The binder covers a mostly helical face of a DUF2007 domain-containing protein from Bacteroidota, along with a neighboring strand and loop. It is a nanobody, numbered sequentially along its chain rather than by antibody convention. Nothing here was made or tested: structures and outcomes alike are computed.

Target: MEKEWKRIYISNKIHLVEIVRAVLADNDIPSVVVDKRDSSYISIGDIEVYVSEENAILAQVLIEQNSL

Starting binder: DVQLVESGGGLVQAGGSLRLSCAASGFTFSDYFMYWGRQAPGKGREWVSGITSDGGQRAYASSVKGRFTISRDNAKNTLYLQMNNLKPEDTALYYCVKVEETDGSTPTGLKLERYWGQGTQVTVSS

Backbone model:
Amino acid sequence: MEKEWKRIYISNKIHLVEIVRAVLADNDIPSVVVDKRDSSYISIGDIEVYVSEENAILAQVLIEQNSL
Amino acid sequence: DVQLVESGGGLVQAGGSLRLSCAASGFTFSDYFMYWGRQAPGKGREWVSGITSDGGQRAYASSVKGRFTISRDNAKNTLYLQMNNLKPEDTALYYCVKVEETDGSTPTGLKLERYWGQGTQVTVSS
Repeated sequence: MEKEWKRIYISNKIHLVEIVRAVLADNDIPSVVVDKRDSSYISIGDIEVYVSEENAILAQVLIEQNSL
Repeated sequence: DVQLVESGGGLVQAGGSLRLSCAASGFTFSDYFMYWGRQAPGKGREWVSGITSDGGQRAYASSVKGRFTISRDNAKNTLYLQMNNLKPEDTALYYCVKVEETDGSTPTGLKLERYWGQGTQVTVSS
């Protein structure tokens, strides 16, 4: 069965994204980053973090519990 | 009508073990992420451990990792928390939580709704 990916975090601050990824990795949750800032140096676009659908709620709970 | 009923709490000596149960009804238990929280006297609620709907992923607060094990039996609509090597600081009201994603969106992530059980008291004497 093919699994959907959900965006569970968005920020323009790379250090916060790195902390989120570390928290997820510490709990064995795979994540993917989509950095929308890469299309142009003028764009202040956001960095998005995705996890698989089955992990989305757990990931969001972990983010909230770490005050991110 | 969501109902979550915790049991298995009690008084135990430090170093002892307890197994908590949460009986769920009023929803399709196997569709939902569940977690255990606790609230010590005079303190706020603390997240303890969570488990995905199919049991494939589990997470633990650092204070309980290695000592507590969360599990679920979807055929029995029951969530469990095995607590080993209990310490006085584990003394709290323990409650189970059903979590669901709402239709609302947030600018930064998922919007979650929580449904709480009444809790079962765990008291660890030194």

Each mutant changes the binder and is compared with the reference, the best design so far.

Problem: Is T106V/G109A bad news for predicted binding?

Solution: Yes, very bad news. In CDR3, Thr106 only grazes target Arg7, and Gly109 target Ile8 and Gln60. The mutant has no reliable pose. Such light contacts explain little, though the loop may need glycine's flexibility.

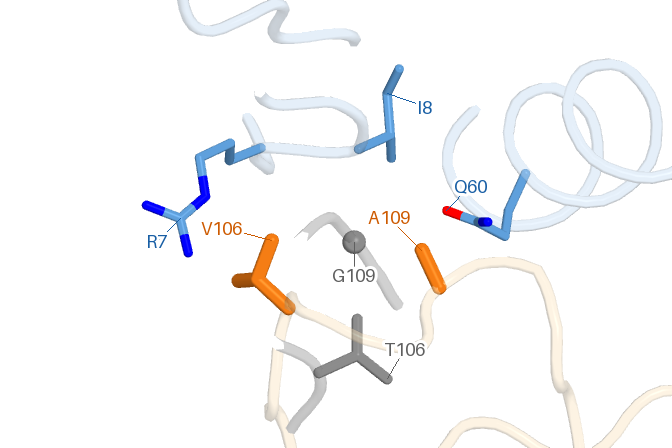
T106V/G109A overlaid on the reference pose near target Arg7, Ile8 and Gln60, with old side chains gray, new ones orange and target residues blue. These views use one predicted model apiece and draw its polar contacts as dashes; the text counts only contacts that most of the models share.

Problem: Tag the prediction for R58L/A59L/T108V/G109M as better, worse or tie.

Solution: Worse, by far, with no dependable pose. In CDR2, binder Arg58 brushes target Asn27, and binder Ala59 rests on target Asn27 and Leu58. Binder Thr108 pairs backbones with target Ile10. Bulkier side chains at 59 and 109 may crowd the interface.

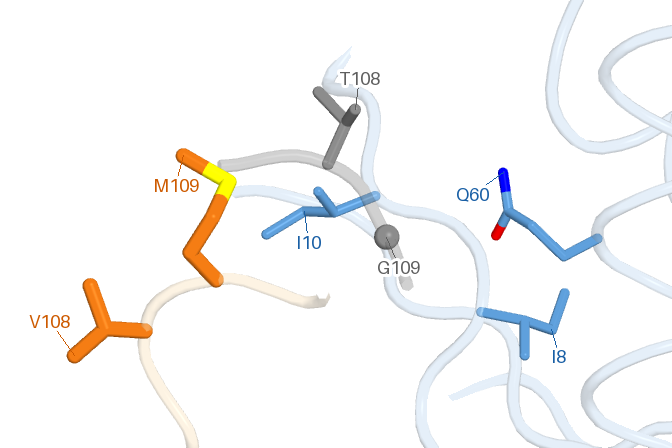
T108V/G109M overlaid on the reference pose beside target Ile8, Ile10 and Gln60.

Problem: Is L110V/L112M expected to gain affinity?

Solution: No, predicted affinity falls. In CDR3, Leu110 lies against target Ile8, Ala56 and Gln60, and Leu112 against target Ile57, Gln60 and Val61. Both replacements remain hydrophobic, yet the pose becomes uncertain, suggesting that shape matters too.

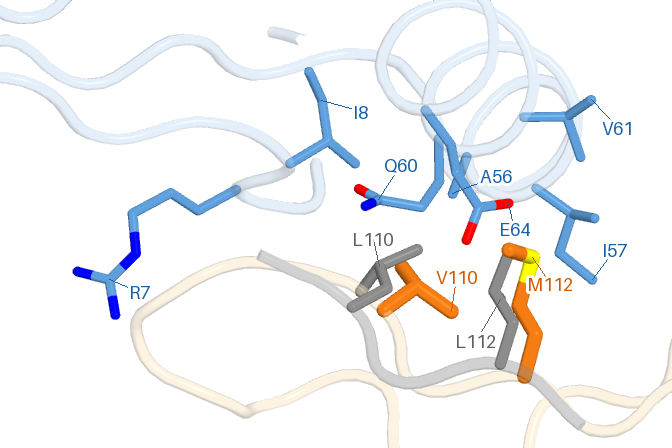
L110V/L112M among target Ile8, Ala56, Ile57, Gln60 and Val61.

Problem: True or false: E101I/T108S/L112Y weakens modelled binding.

Solution: True, greatly, and no clear pose emerges. Isoleucine cannot keep the salt bridge from CDR3's Glu101 to target Lys6, serine drops a methyl beside target Ile10, and tyrosine may be too large for binder Leu112's place. Any could contribute.

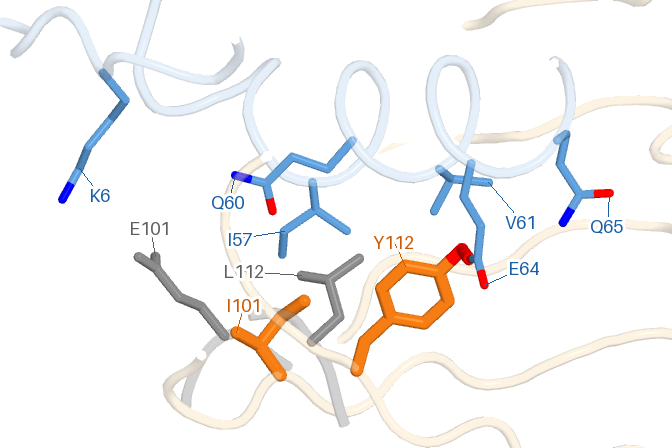
L112Y/E101I near target Lys6, Ile57, Gln60 and Val61.

Problem: Does F33K/T108I/R114Y compromise predicted binding?

Solution: Yes, severely. Phe33 in CDR1 covers target Ile57 and Leu58, a greasy patch that probably disfavors lysine's charge. CDR3 loses both Thr108's hydroxyl and Arg114's salt bridge to target Glu64. The mutant cannot be placed reliably.

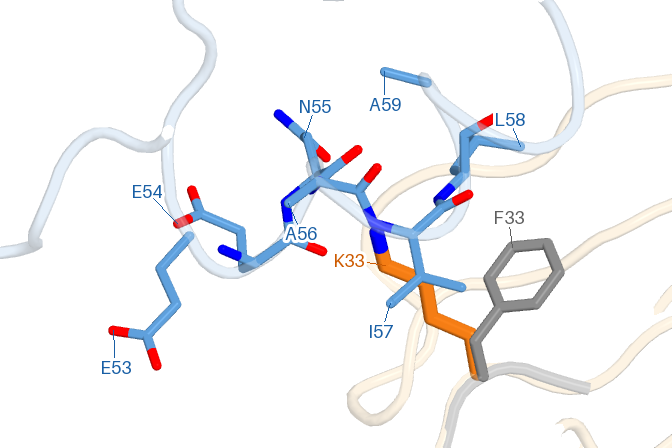
F33K overlaid on the reference pose by target Ile57 and Leu58.

Problem: Is F33E/E101R/L112D bad news for modelled binding?

Solution: Yes, the loss is large and the pose unresolved. Acids replace two hydrophobic residues that cover the target helix, and burying them is probably costly. Binder Arg101 could also repel target Lys6.

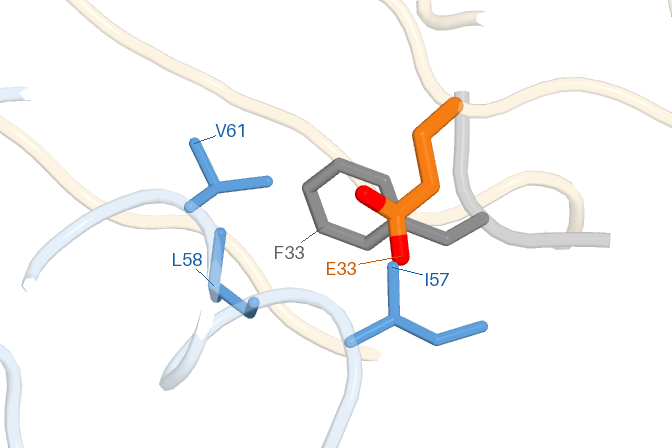
F33E beside target Ile57, Leu58 and Val61.

Problem: Better, worse or tie: what is predicted for F33Y/L112Q?

Solution: Much worse, without a trustworthy pose. Both changes add polar groups where the binder meets target Ile57. Tyrosine keeps the ring, so glutamine is arguably the harsher change, but this pair cannot separate them.

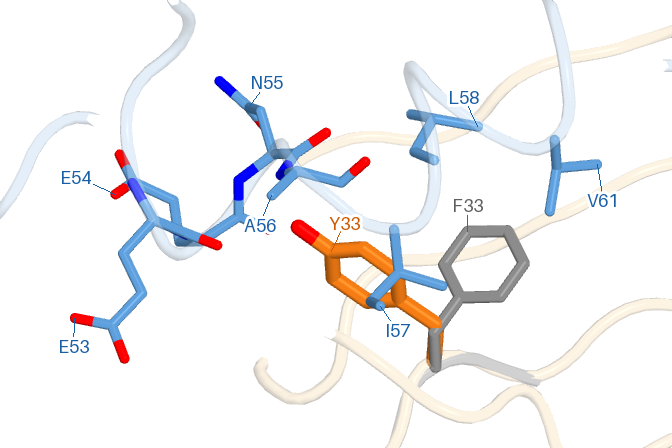
F33Y overlaid on the reference pose near target Ile57, Leu58 and Val61.

Problem: Does E101T/L112K raise predicted affinity?

Solution: No, it drops sharply, and no firm pose remains. Threonine gives up the charge that pairs with target Lys6, while lysine brings a charge toward target Ile57 and Val61, which likely prefer leucine.

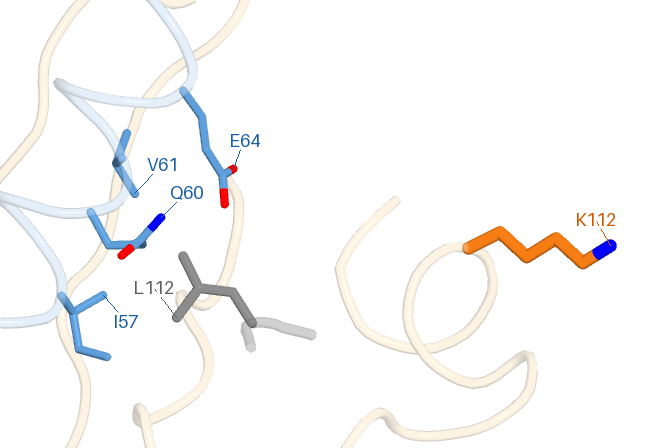
L112K overlaid on the reference pose by target Ile57, Gln60, Val61 and Glu64.

Problem: True or false: F33Y/A59S/L110F makes a weaker binder in the prediction.

Solution: False; it barely shifts, and the reference stays. Binder Tyr33 still covers target Ile57 and Leu58, so tyrosine can fit there. Binder Ser59 only skims target Leu58, and binder Phe110 trades leucine's contacts for target Lys6. The backbone pairing with target Ile10 disappears, while binder Tyr35 reaches target Val61. Gains and losses apparently cancel.

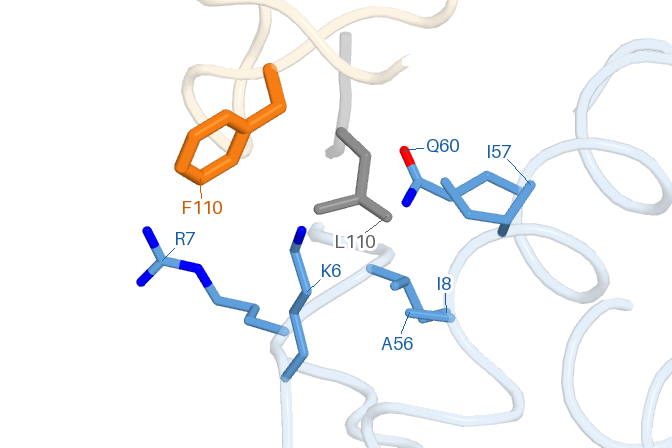
L110F near target Lys6, Ile8, Ala56 and Gln60.

Problem: Tell me if F33M/T108N compromises computed binding.

Solution: It doesn't; it strengthens it, and this mutant becomes the reference. Flexible, hydrophobic Met33 keeps target Ile57 and Leu58 and adds Val61. Binder Asn108 retains the backbone bond to target Ile10 but now leans on Tyr9. Binder Tyr35 gains target Val61, and binder Gln57 engages target Asn27 and Ile29. Broader coverage may explain the gain, though neither change is tested alone.

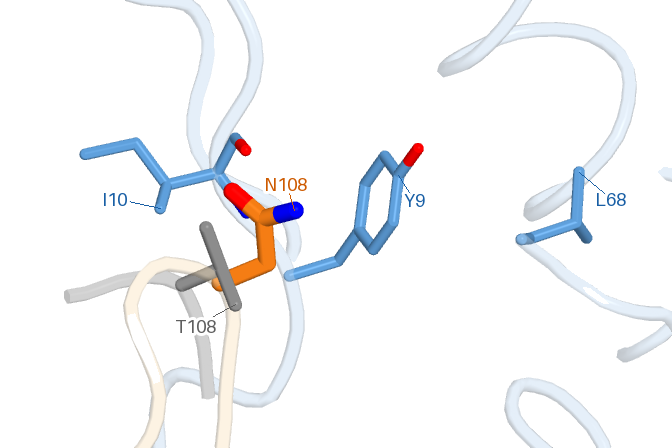
T108N beside target Tyr9 and Ile10.

Problem: Is G109T/L110T bad news for expected binding?

Solution: Yes, a steep loss, with no settled pose. Binder Leu110 touches target Lys6, Ile8, Ala56 and Gln60, and threonine has less reach. Adjacent beta-branched residues may also restrict the loop where glycine allowed it to bend.

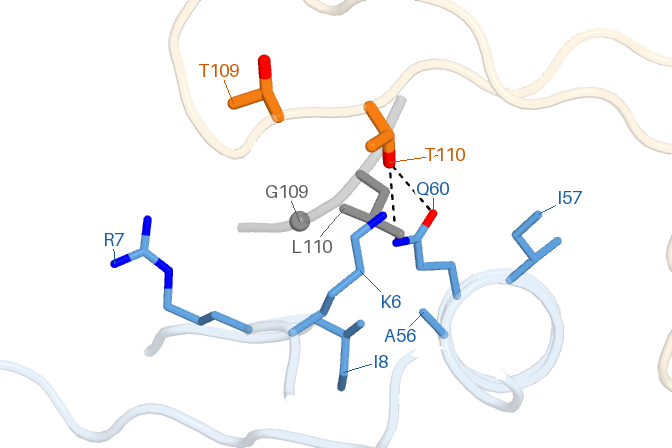
L110T/G109T near target Lys6, Ile8, Ala56 and Gln60.

Problem: Tag the prediction for D54S/Q57N/T106S/P107V as better, worse or tie.

Solution: Better, and all four changes carry forward. In CDR2, the shorter Asn57 keeps a hydrogen bond to the backbone of target Asp28 but loses glutamine's other contacts. Binder positions 54 and 106 have no lasting contact before or after, and Val107, like proline, just brushes target Ile10. The contacts do not explain the gain.

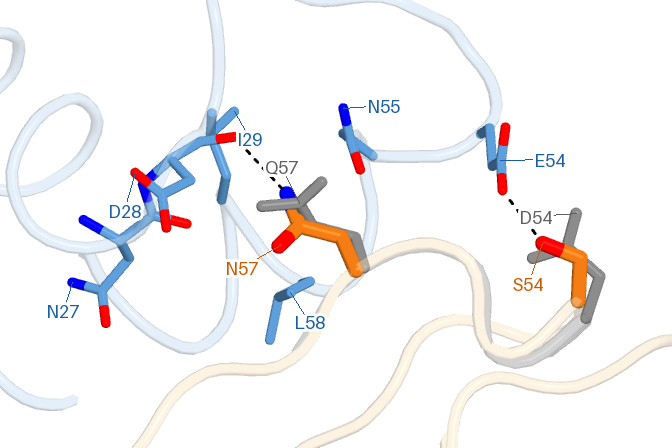
Q57N/D54S near target Asn27, Asp28 and Ile29.

Problem: Is Y35W/G50K/T52I/R58W expected to gain affinity?

Solution: No, predicted affinity falls steeply. Binder Tyr35 sits on target Val61, while binder Gly50, Thr52 and Arg58 border target Leu58. Every replacement is larger, so crowding may be why no convincing pose is found.

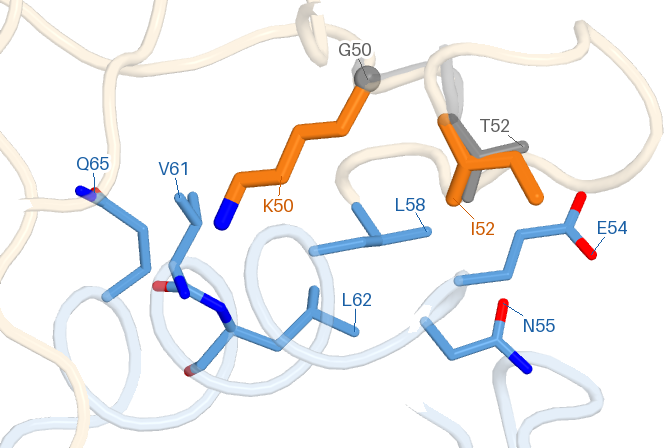
T52I/G50K overlaid on the reference pose by target Leu58, Val61 and Leu62.

Problem: True or false: T52D/G56A/L110R weakens predicted binding.

Solution: True, by a wide margin, leaving the pose in doubt. Binder Gly56 has no regular target contact. The other changes put charges beside hydrophobic side chains, probably at a cost: binder Asp52 by target Leu58, and binder Arg110 by target Ile8 and Ala56.

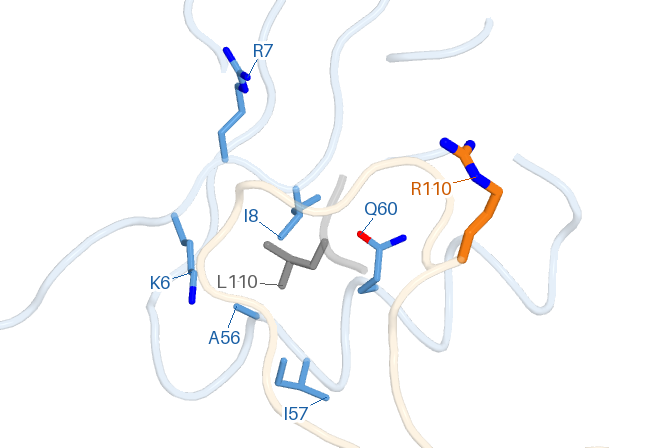
L110R overlaid on the reference pose near target Ile8, Ala56 and Gln60.

Problem: Does L110Q/E113K/R114K compromise modelled binding?

Solution: No, it strengthens it, and the mutant becomes the reference. Binder Gln110 gives up leucine's packing and only grazes target Gln60, but binder Ser106 now hydrogen-bonds to that residue and binder Val107 meets target Ile8. Binder Lys114 preserves the salt bridge to target Glu64, while position 113 stays clear of the target. Binder Glu101 loses its bridge to target Lys6, and binder Leu112 leaves target Ile57. CDR3 seems to resettle favorably, though no single change can be credited.

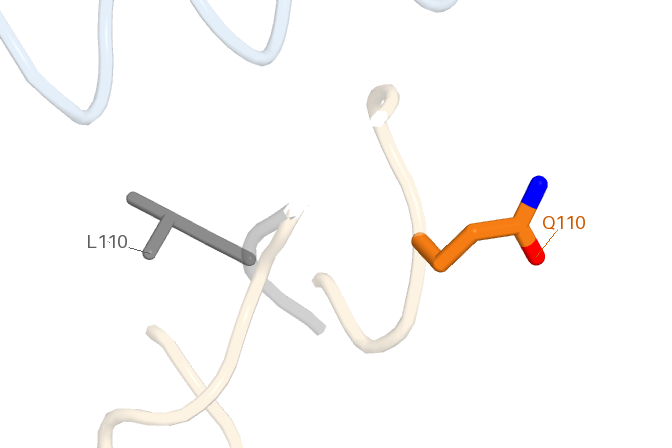
L110Q with the old binder overlaid on the new pose, and no target residue close enough to draw.

Problem: Is G50R/N57I bad news for predicted binding?

Solution: Yes, very, and the pose is unreliable. Isoleucine's side chain cannot replace binder Asn57's hydrogen bond to target Asp28. Arginine, like lysine earlier, may not fit where binder Gly50 skirts target Leu58.

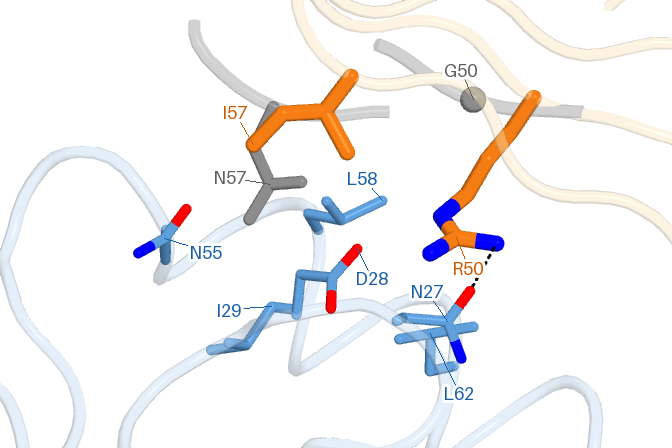
N57I/G50R near target Asn27, Asp28 and Leu58.

The best design combines F33M/T108N, D54S/Q57N/T106S/P107V and L110Q/E113K/R114K. It is predicted to bind far better than the start, with moderate confidence in its interface.

Final binder: DVQLVESGGGLVQAGGSLRLSCAASGFTFSDYMMYWGRQAPGKGREWVSGITSSGGNRAYASSVKGRFTISRDNAKNTLYLQMNNLKPEDTALYYCVKVEETDGSSVNGQKLKKYWGQGTQVTVSS

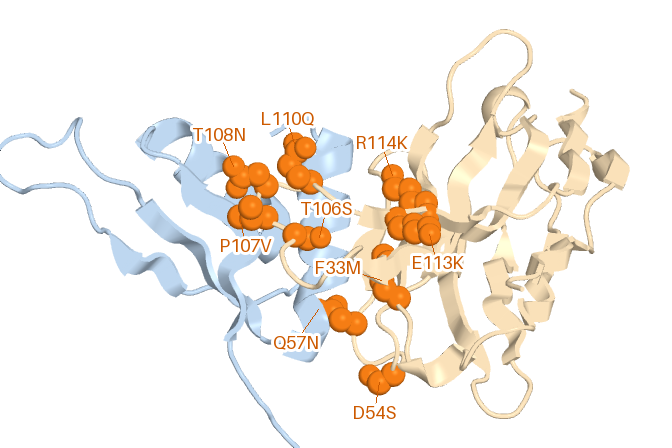
The final complex, with the target pale blue, the binder pale orange and side chains that differ from the start as orange spheres.

The predictions favor uncharged, largely hydrophobic cover for target Ile57, Leu58, Val61 and Leu62, supplied by binder Met33, Tyr35, framework Trp47, Thr52, Ala59, Val99 and Leu112. Along the target strand from Ile8 to Ile10, they favor packing by binder Val107 and hydrogen bonds from binder Asn108. The backbone of binder Ser106, Asn108 and Gly109 bonds to target Gln60. At the edges, they favor an amide at binder 57 for target Asp28's backbone and a positive charge at binder 114 for target Glu64. Leucine at binder 110 and the salt bridge to target Lys6 appear dispensable.

The predictions argue against charges at binder 33 or 52, enlarging binder Gly50 or Gly109, and replacing binder Leu112. These changes always come with others, so each warning is an inference.